# Antibody Fv variants against large ribosomal subunit protein uL13

Target, large ribosomal subunit protein uL13: MTKTTQAPEIKNYVIDASGRTLGRVASEAASVLLGKKSTSFVKYRLLPVRVTIENAQKLWLSERRIKGKDYTHYTGYPGGLRTTSMSDLIEKKGISEVIRRAVDGMLPRNKLRNERMKRLTITD

Starting Fv, numbered sequentially along each chain: VH: QVQLQESGPGLVKPSQTLSLTCSFSGFSLKKSYIRVGWIRQPSGKGLEWLAHIDEDDDKNYNPSLKSRLTISKDTSKNQVSLKITSVTAADTAVYFCARSAQFRPKDDSWGQGTLVTVSS VL: DIQMTQSTSSLSASVGDRVTITCRASQSLGIYLNWYQQKPGKAVKLLIYWTSKLLSGVPSRFSGSGSGTDYTLTISSLQQEDFATYFCQQNTYRSSTFGQGTKLEIK

Predicted structure:
Amino acid sequence: MTKTTQAPEIKNYVIDASGRTLGRVASEAASVLLGKKSTSFVKYRLLPVRVTIENAQKLWLSERRIKGKDYTHYTGYPGGLRTTSMSDLIEKKGISEVIRRAVDGMLPRNKLRNERMKRLTITD
Amino acid sequence: QVQLQESGPGLVKPSQTLSLTCSFSGFSLKKSYIRVGWIRQPSGKGLEWLAHIDEDDDKNYNPSLKSRLTISKDTSKNQVSLKITSVTAADTAVYFCARSAQFRPKDDSWGQGTLVTVSS
Amino acid sequence: DIQMTQSTSSLSASVGDRVTITCRASQSLGIYLNWYQQKPGKAVKLLIYWTSKLLSGVPSRFSGSGSGTDYTLTISSLQQEDFATYFCQQNTYRSSTFGQGTKLEIK
Repeated sequence: MTKTTQAPEIKNYVIDASGRTLGRVASEAASVLLGKKSTSFVKYRLLPVRVTIENAQKLWLSERRIKGKDYTHYTGYPGGLRTTSMSDLIEKKGISEVIRRAVDGMLPRNKLRNERMKRLTITD
Repeated sequence: QVQLQESGPGLVKPSQTLSLTCSFSGFSLKKSYIRVGWIRQPSGKGLEWLAHIDEDDDKNYNPSLKSRLTISKDTSKNQVSLKITSVTAADTAVYFCARSAQFRPKDDSWGQGTLVTVSS
Repeated sequence: DIQMTQSTSSLSASVGDRVTITCRASQSLGIYLNWYQQKPGKAVKLLIYWTSKLLSGVPSRFSGSGSGTDYTLTISSLQQEDFATYFCQQNTYRSSTFGQGTKLEIK
């Protein structure tokens, strides 16, 4: 017997980054995107949630975090590994990109990851 | 190019309210990463931060002076103002307006300062 | 609130000396420690931000270090133009407090 599923109601959760650490803000955002704030938590299902992280410019960032974090990527060419420090990433793309990458790193590596990241908005 | 200019009364009598205005150009408080604030320096002494304000109207004050300070902005005029009540000779200083950004400290800039003397 | 202490108000040194200026915060600052230089009758200049990042155009003889509550500014080989007063500053969203300053004087 097939159960009728209620039409999903999109909920927007607001997370204030002011004075909070990167790890805690990103962990809370990832938890909400996975649906842990509702009775409908399912790791392998896209849930009807959005997350807005506000006040990104007021984030607490430790010296150890900025000093110990590098971001790598390949340019697609032989010998094309490039490394960007967190401080360089902040200067080039802003603190919101640092937060976005932290949330992305806490999501399961499955088909839903990209769609969950589209449900994340970061404002200063 | 970014410029900040302080204006004030020059001379204020004890117990009166000191009013300062910072007029700035080359940027706007419409961007959430920018704060404009006030720092003072008594003659031959160090720097004392007073207050700052951002585009969200979030205001932060030096706790030791908070009861006497009021910061405000007029975004349409590109101005930030500071009032200090009940002034004494200890409030005699050069007053600086400064722009700051927590994650863009390279964008920090200061005005030339304006001297305020509290004297009878 | 955060209090910043520069316990040394004045240092005497000669051109070519290695100089270290210290700053202590009443609580941990994270990355949010800056160093400023001020010469008599001049506006302050930012030298170092985020504890150790050197502003473009600042000579490489300047360096910053520290973590938690203890921070240092080092000038590896003092030049004549470096005689000035140096301030540490914590600069978080909530506040922007300064140390008392350390005046570096020619011996």

All structures and binding outcomes described here are computed predictions, not measurements.

## Heavy-chain contacts around target Q57 and K58

The first candidate, heavy-chain D58→W, scores far below the parent sequence, the best design at the time of the edit. In CDR-H2, D58 forms a salt bridge with target K58. Tryptophan removes the charge and adds bulk, either of which could explain the drop, but the variant cannot be placed reliably on the target.

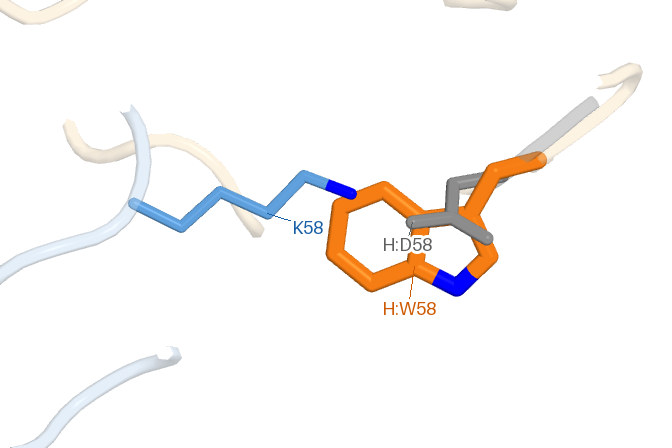
Heavy-chain D58→W is overlaid on the parent pose near target K58, with the old side chain gray, the new one orange and target residues blue. In every panel, a dashed line is a polar contact in that particular model; only those that persist from model to model count as bonds in the text.

Combining heavy-chain S32→E, Y33→W and F103→Y also lands far below the parent sequence. Originally, S32 rests against target D124 and Y33 against Q57, while F103 in CDR-H3 sits among target Q57, L59, L61, I90 and I95. A hydroxyl may be unwelcome in that largely nonpolar patch, though without a dependable structure or separate tests, no single edit can be blamed.

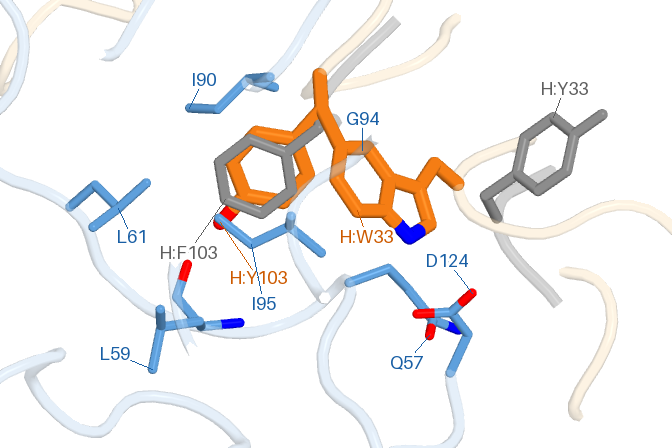
Heavy-chain F103→Y and Y33→W appear with target Q57, L59, L61, I90, I95 and D124.

## Target helices and the interface rim

With light-chain W50→R, the design scores far below the parent sequence. This CDR-L2 tryptophan lies against target I66, S87, I90 and E91. Arginine could in principle pair with the glutamate, but no trustworthy pose emerges. A flexible, charged side chain is probably a poor cover for the isoleucines.

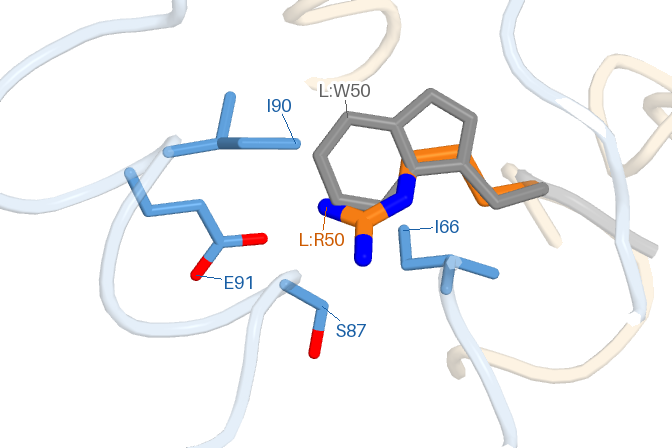
Light-chain W50→R is overlaid on the parent pose beside target I66, S87, I90 and E91.

The next candidate joins heavy-chain K106→D to light-chain G30→R and I31→Y, and it falls far below the parent sequence. Before the edits, K106 forms a salt bridge with target E91, and G30 only grazes the target. I31 shares a backbone hydrogen bond with target L61 and contacts L61, S62, E63 and I66. Charge repulsion and a crowded CDR-L1 are both plausible causes, but the new pose is too uncertain to tell.

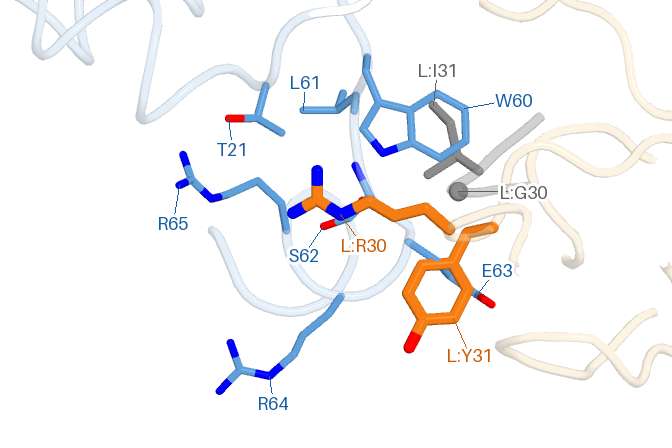
Light-chain I31→Y and G30→R are overlaid on the parent pose along target W60 to R65.

Light-chain L29→V scores about level with the parent sequence and is not kept. Leucine and valine both merely brush target W60, so shortening this side chain seems to matter little.

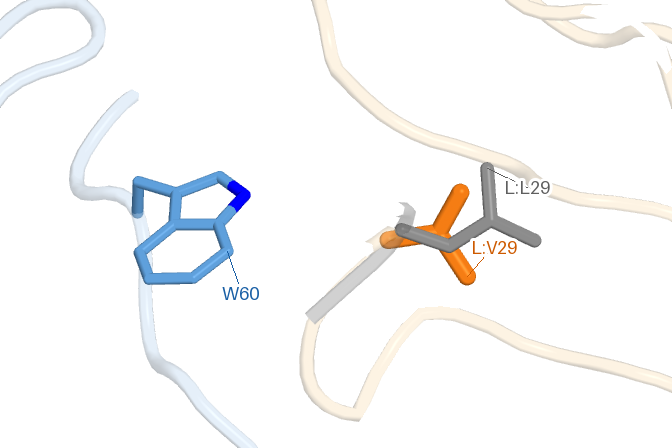
Light-chain L29→V is shown near target W60.

Heavy-chain S32→D scores below the parent sequence. The CDR-H1 serine touches target D124, so aspartate would bring like charges together. That fits the earlier candidate carrying glutamate here, but remains an inference because neither has a reliable modelled complex.

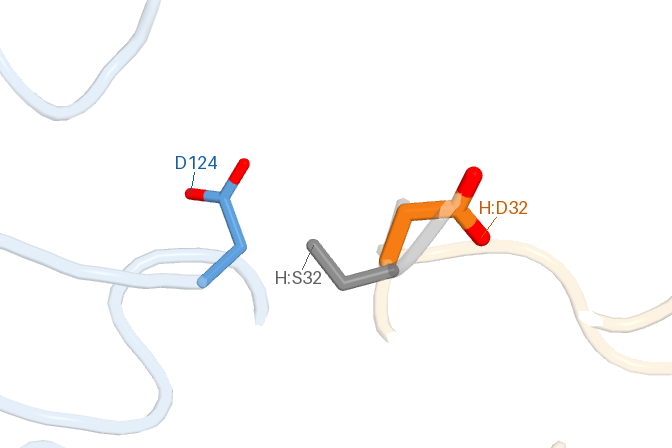
Heavy-chain S32→D is shown beside target D124.

The light-chain W50→T edit puts the design far below the parent sequence. Its contacts cannot be assigned with confidence, but threonine is probably too small to span target I66, S87, I90 and E91. Taken with the arginine result, this suggests that the helices favor a broad ring. The starting design remains the parent sequence.

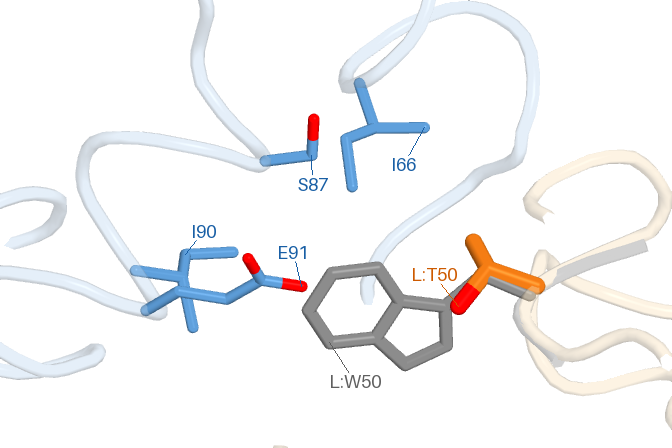
Light-chain W50→T is overlaid on the parent pose against target I66, S87, I90 and E91.

## Around target E63 and D124

Light-chain T51→V scores above the parent sequence and is carried forward. Both residues lean on target E63, so the contacts do not explain the gain. Valine keeps the branched shape while trading a hydroxyl for a methyl, which may make it easier to shield from water.

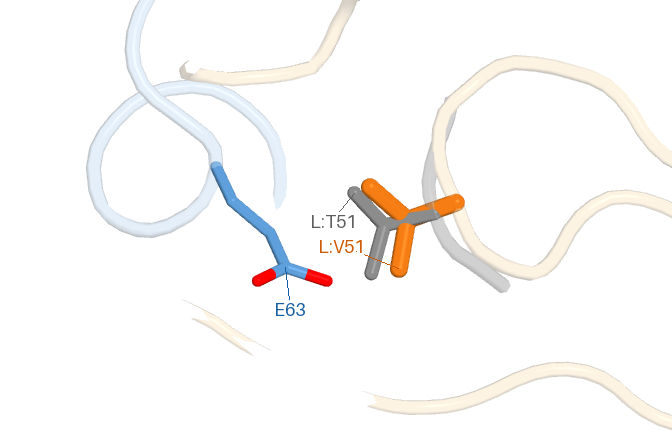
Light-chain T51→V is shown next to target E63.

A candidate with heavy-chain Y33→K and E55→S plus light-chain L29→V comes out above the parent sequence, and all three edits are kept. Where Y33 contacts target Q57, lysine reaches both Q57 and D124, bringing positive charge toward an acidic residue. Heavy-chain position 55 has no lasting contact before or after, and light-chain V29 still skims target W60. Light-chain I31 also regains contact with target S62. Lysine offers the most visible explanation, but neither heavy-chain edit is tested alone, so the gain belongs to the set.

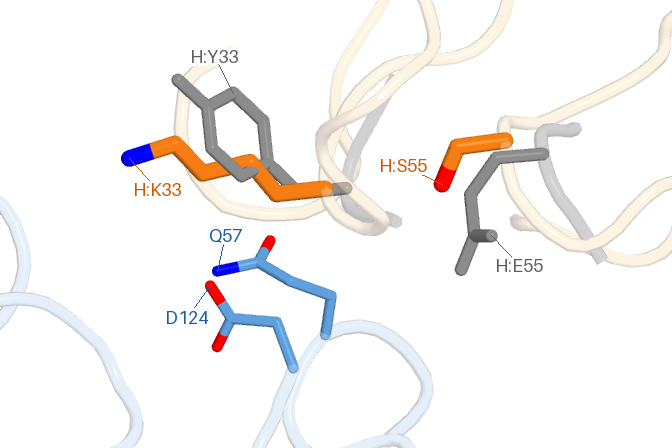
Heavy-chain Y33→K and E55→S appear with target Q57 and D124.

## Light-chain loops along target L59 to I66

Light-chain Y32→F scores above the parent sequence and becomes part of it. Tyrosine hydrogen-bonds to the backbone of target L59 and L61 and lies against W60. Phenylalanine gives up those bonds and contacts both W60 and L61. Elsewhere, heavy-chain Q102 gains contact with target K58, while light-chain W50, S52 and K53 lose their respective interactions with target I66, K67 and E91. Nonpolar packing here may be worth more than hydrogen bonds that require a hydroxyl to shed its water.

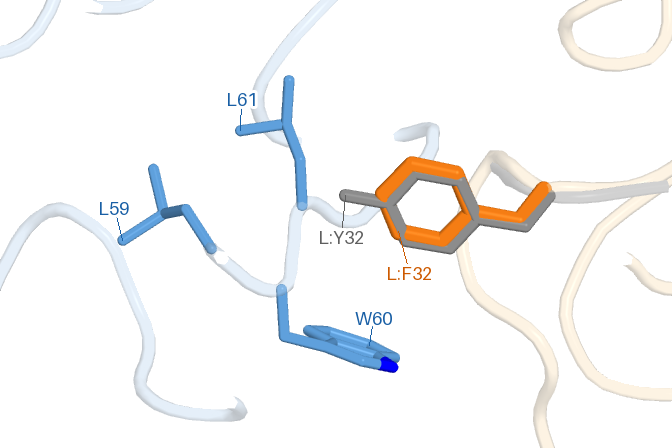
Light-chain Y32→F is shown with target L59, W60 and L61.

At the same position, light-chain F32→I drops far below the parent sequence. Isoleucine holds no steady contact with the target, and neighboring light-chain I31 loses its packing against target L61 and S62. New polar contacts elsewhere, including a salt bridge from heavy-chain D56 to target K58, do not compensate. The site appears to need the reach and flat face of an aromatic ring.

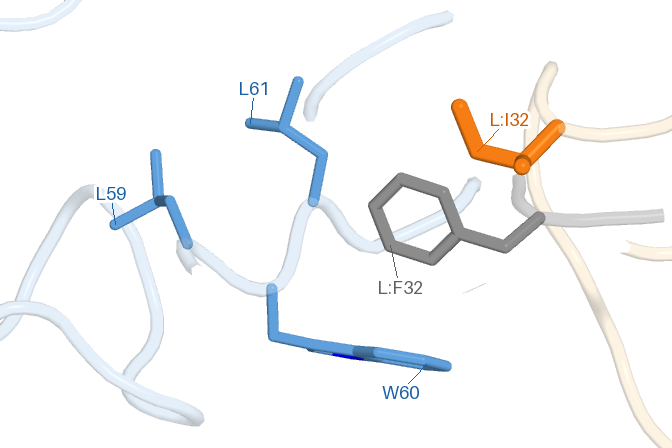
Light-chain F32→I is shown with target L59, W60 and L61.

Light-chain V51→I roughly ties with the parent sequence, so valine stays. In the current parent, valine only grazes target E63. Isoleucine makes fuller contact, and heavy-chain F103 gains a backbone hydrogen bond to target Q57, but these bring no evident predicted benefit.

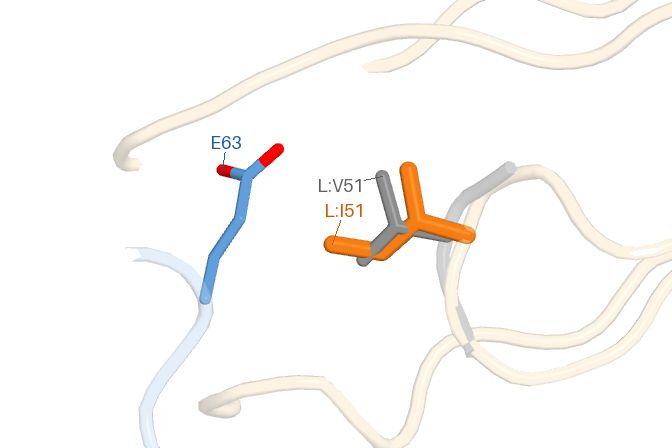
Light-chain V51→I is shown beside target E63.

Together, heavy-chain K33→E and light-chain I31→L and F32→Y score below the parent sequence. By now K33 contacts target Q57, K58 and D124 and hydrogen-bonds to the D124 backbone. Glutamate retains only the Q57 packing and sets a negative charge near D124. Light-chain L31 preserves isoleucine's contacts, while Y32 recovers its hydrogen bonds but stops packing against target L61. Repulsion and the restored hydroxyl may both contribute, though their effects cannot be separated.

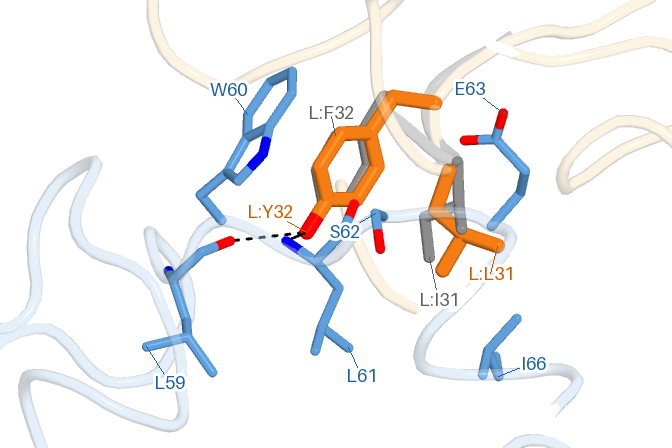
Light-chain I31→L and F32→Y appear with target L59 to E63 and I66.

The light-chain G30→S candidate ranks below the parent sequence. Glycine lightly touches target W60 through E63, whereas serine presses against W60 and hydrogen-bonds to the backbone of L61 and E63. However, light-chain I31 loses both its backbone hydrogen bond and its packing with target L61. Even a small side chain seems to disturb this close backbone pairing, a cost that new salt bridges elsewhere do not repay.

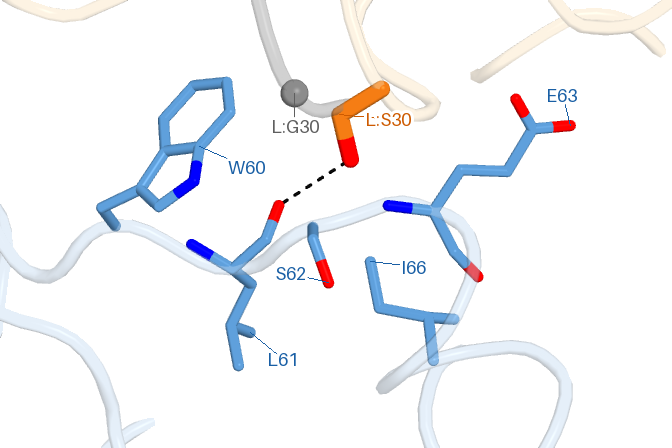
Light-chain G30→S is shown with target W60 to E63 and I66.

## The whole interface

The best design carries heavy-chain Y33→K and E55→S with light-chain L29→V, Y32→F and T51→V. It scores far above the start, and its interface is predicted with confidence.

Final sequence: VH: QVQLQESGPGLVKPSQTLSLTCSFSGFSLKKSKIRVGWIRQPSGKGLEWLAHIDSDDDKNYNPSLKSRLTISKDTSKNQVSLKITSVTAADTAVYFCARSAQFRPKDDSWGQGTLVTVSS VL: DIQMTQSTSSLSASVGDRVTITCRASQSVGIFLNWYQQKPGKAVKLLIYWVSKLLSGVPSRFSGSGSGTDYTLTISSLQQEDFATYFCQQNTYRSSTFGQGTKLEIK

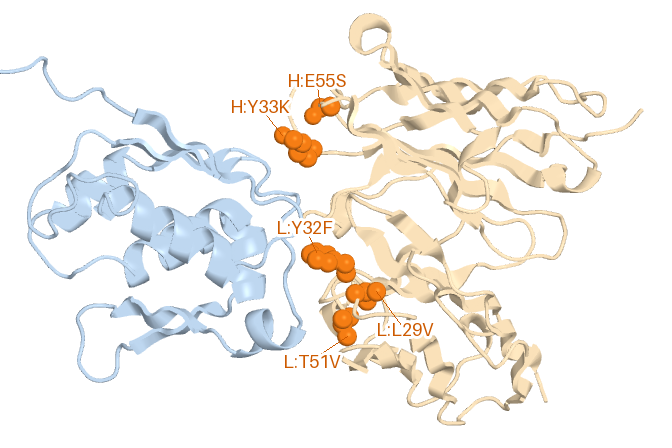
The final complex shows the target in pale blue and the binder in pale orange, with side chains that differ from the start as orange spheres.

The predictions favor a nonpolar center against target L59 to L61 and the nearby helices. It comprises aromatic rings at heavy-chain F103 and light-chain F32 and W50, plus light-chain I31, whose backbone pairing with target L61 seems to benefit from glycine at position 30. Valine or isoleucine suits light-chain position 51.

Around that center, the favored model matches charges: heavy-chain D54 and D58 with target K58, heavy-chain K33 with D124, heavy-chain K106 with E91, and light-chain K53 with D88. Heavy-chain Q102 adds hydrogen bonds to the target backbone at Q57 and L59. Of these polar binder residues, only D58 is tested alone.

The predictions argue against replacing that aspartate with a bulky neutral residue, putting acids near target D124, removing the rings at light-chain positions 32 and 50, and adding hydrogen bonds at the expense of contact with target L61.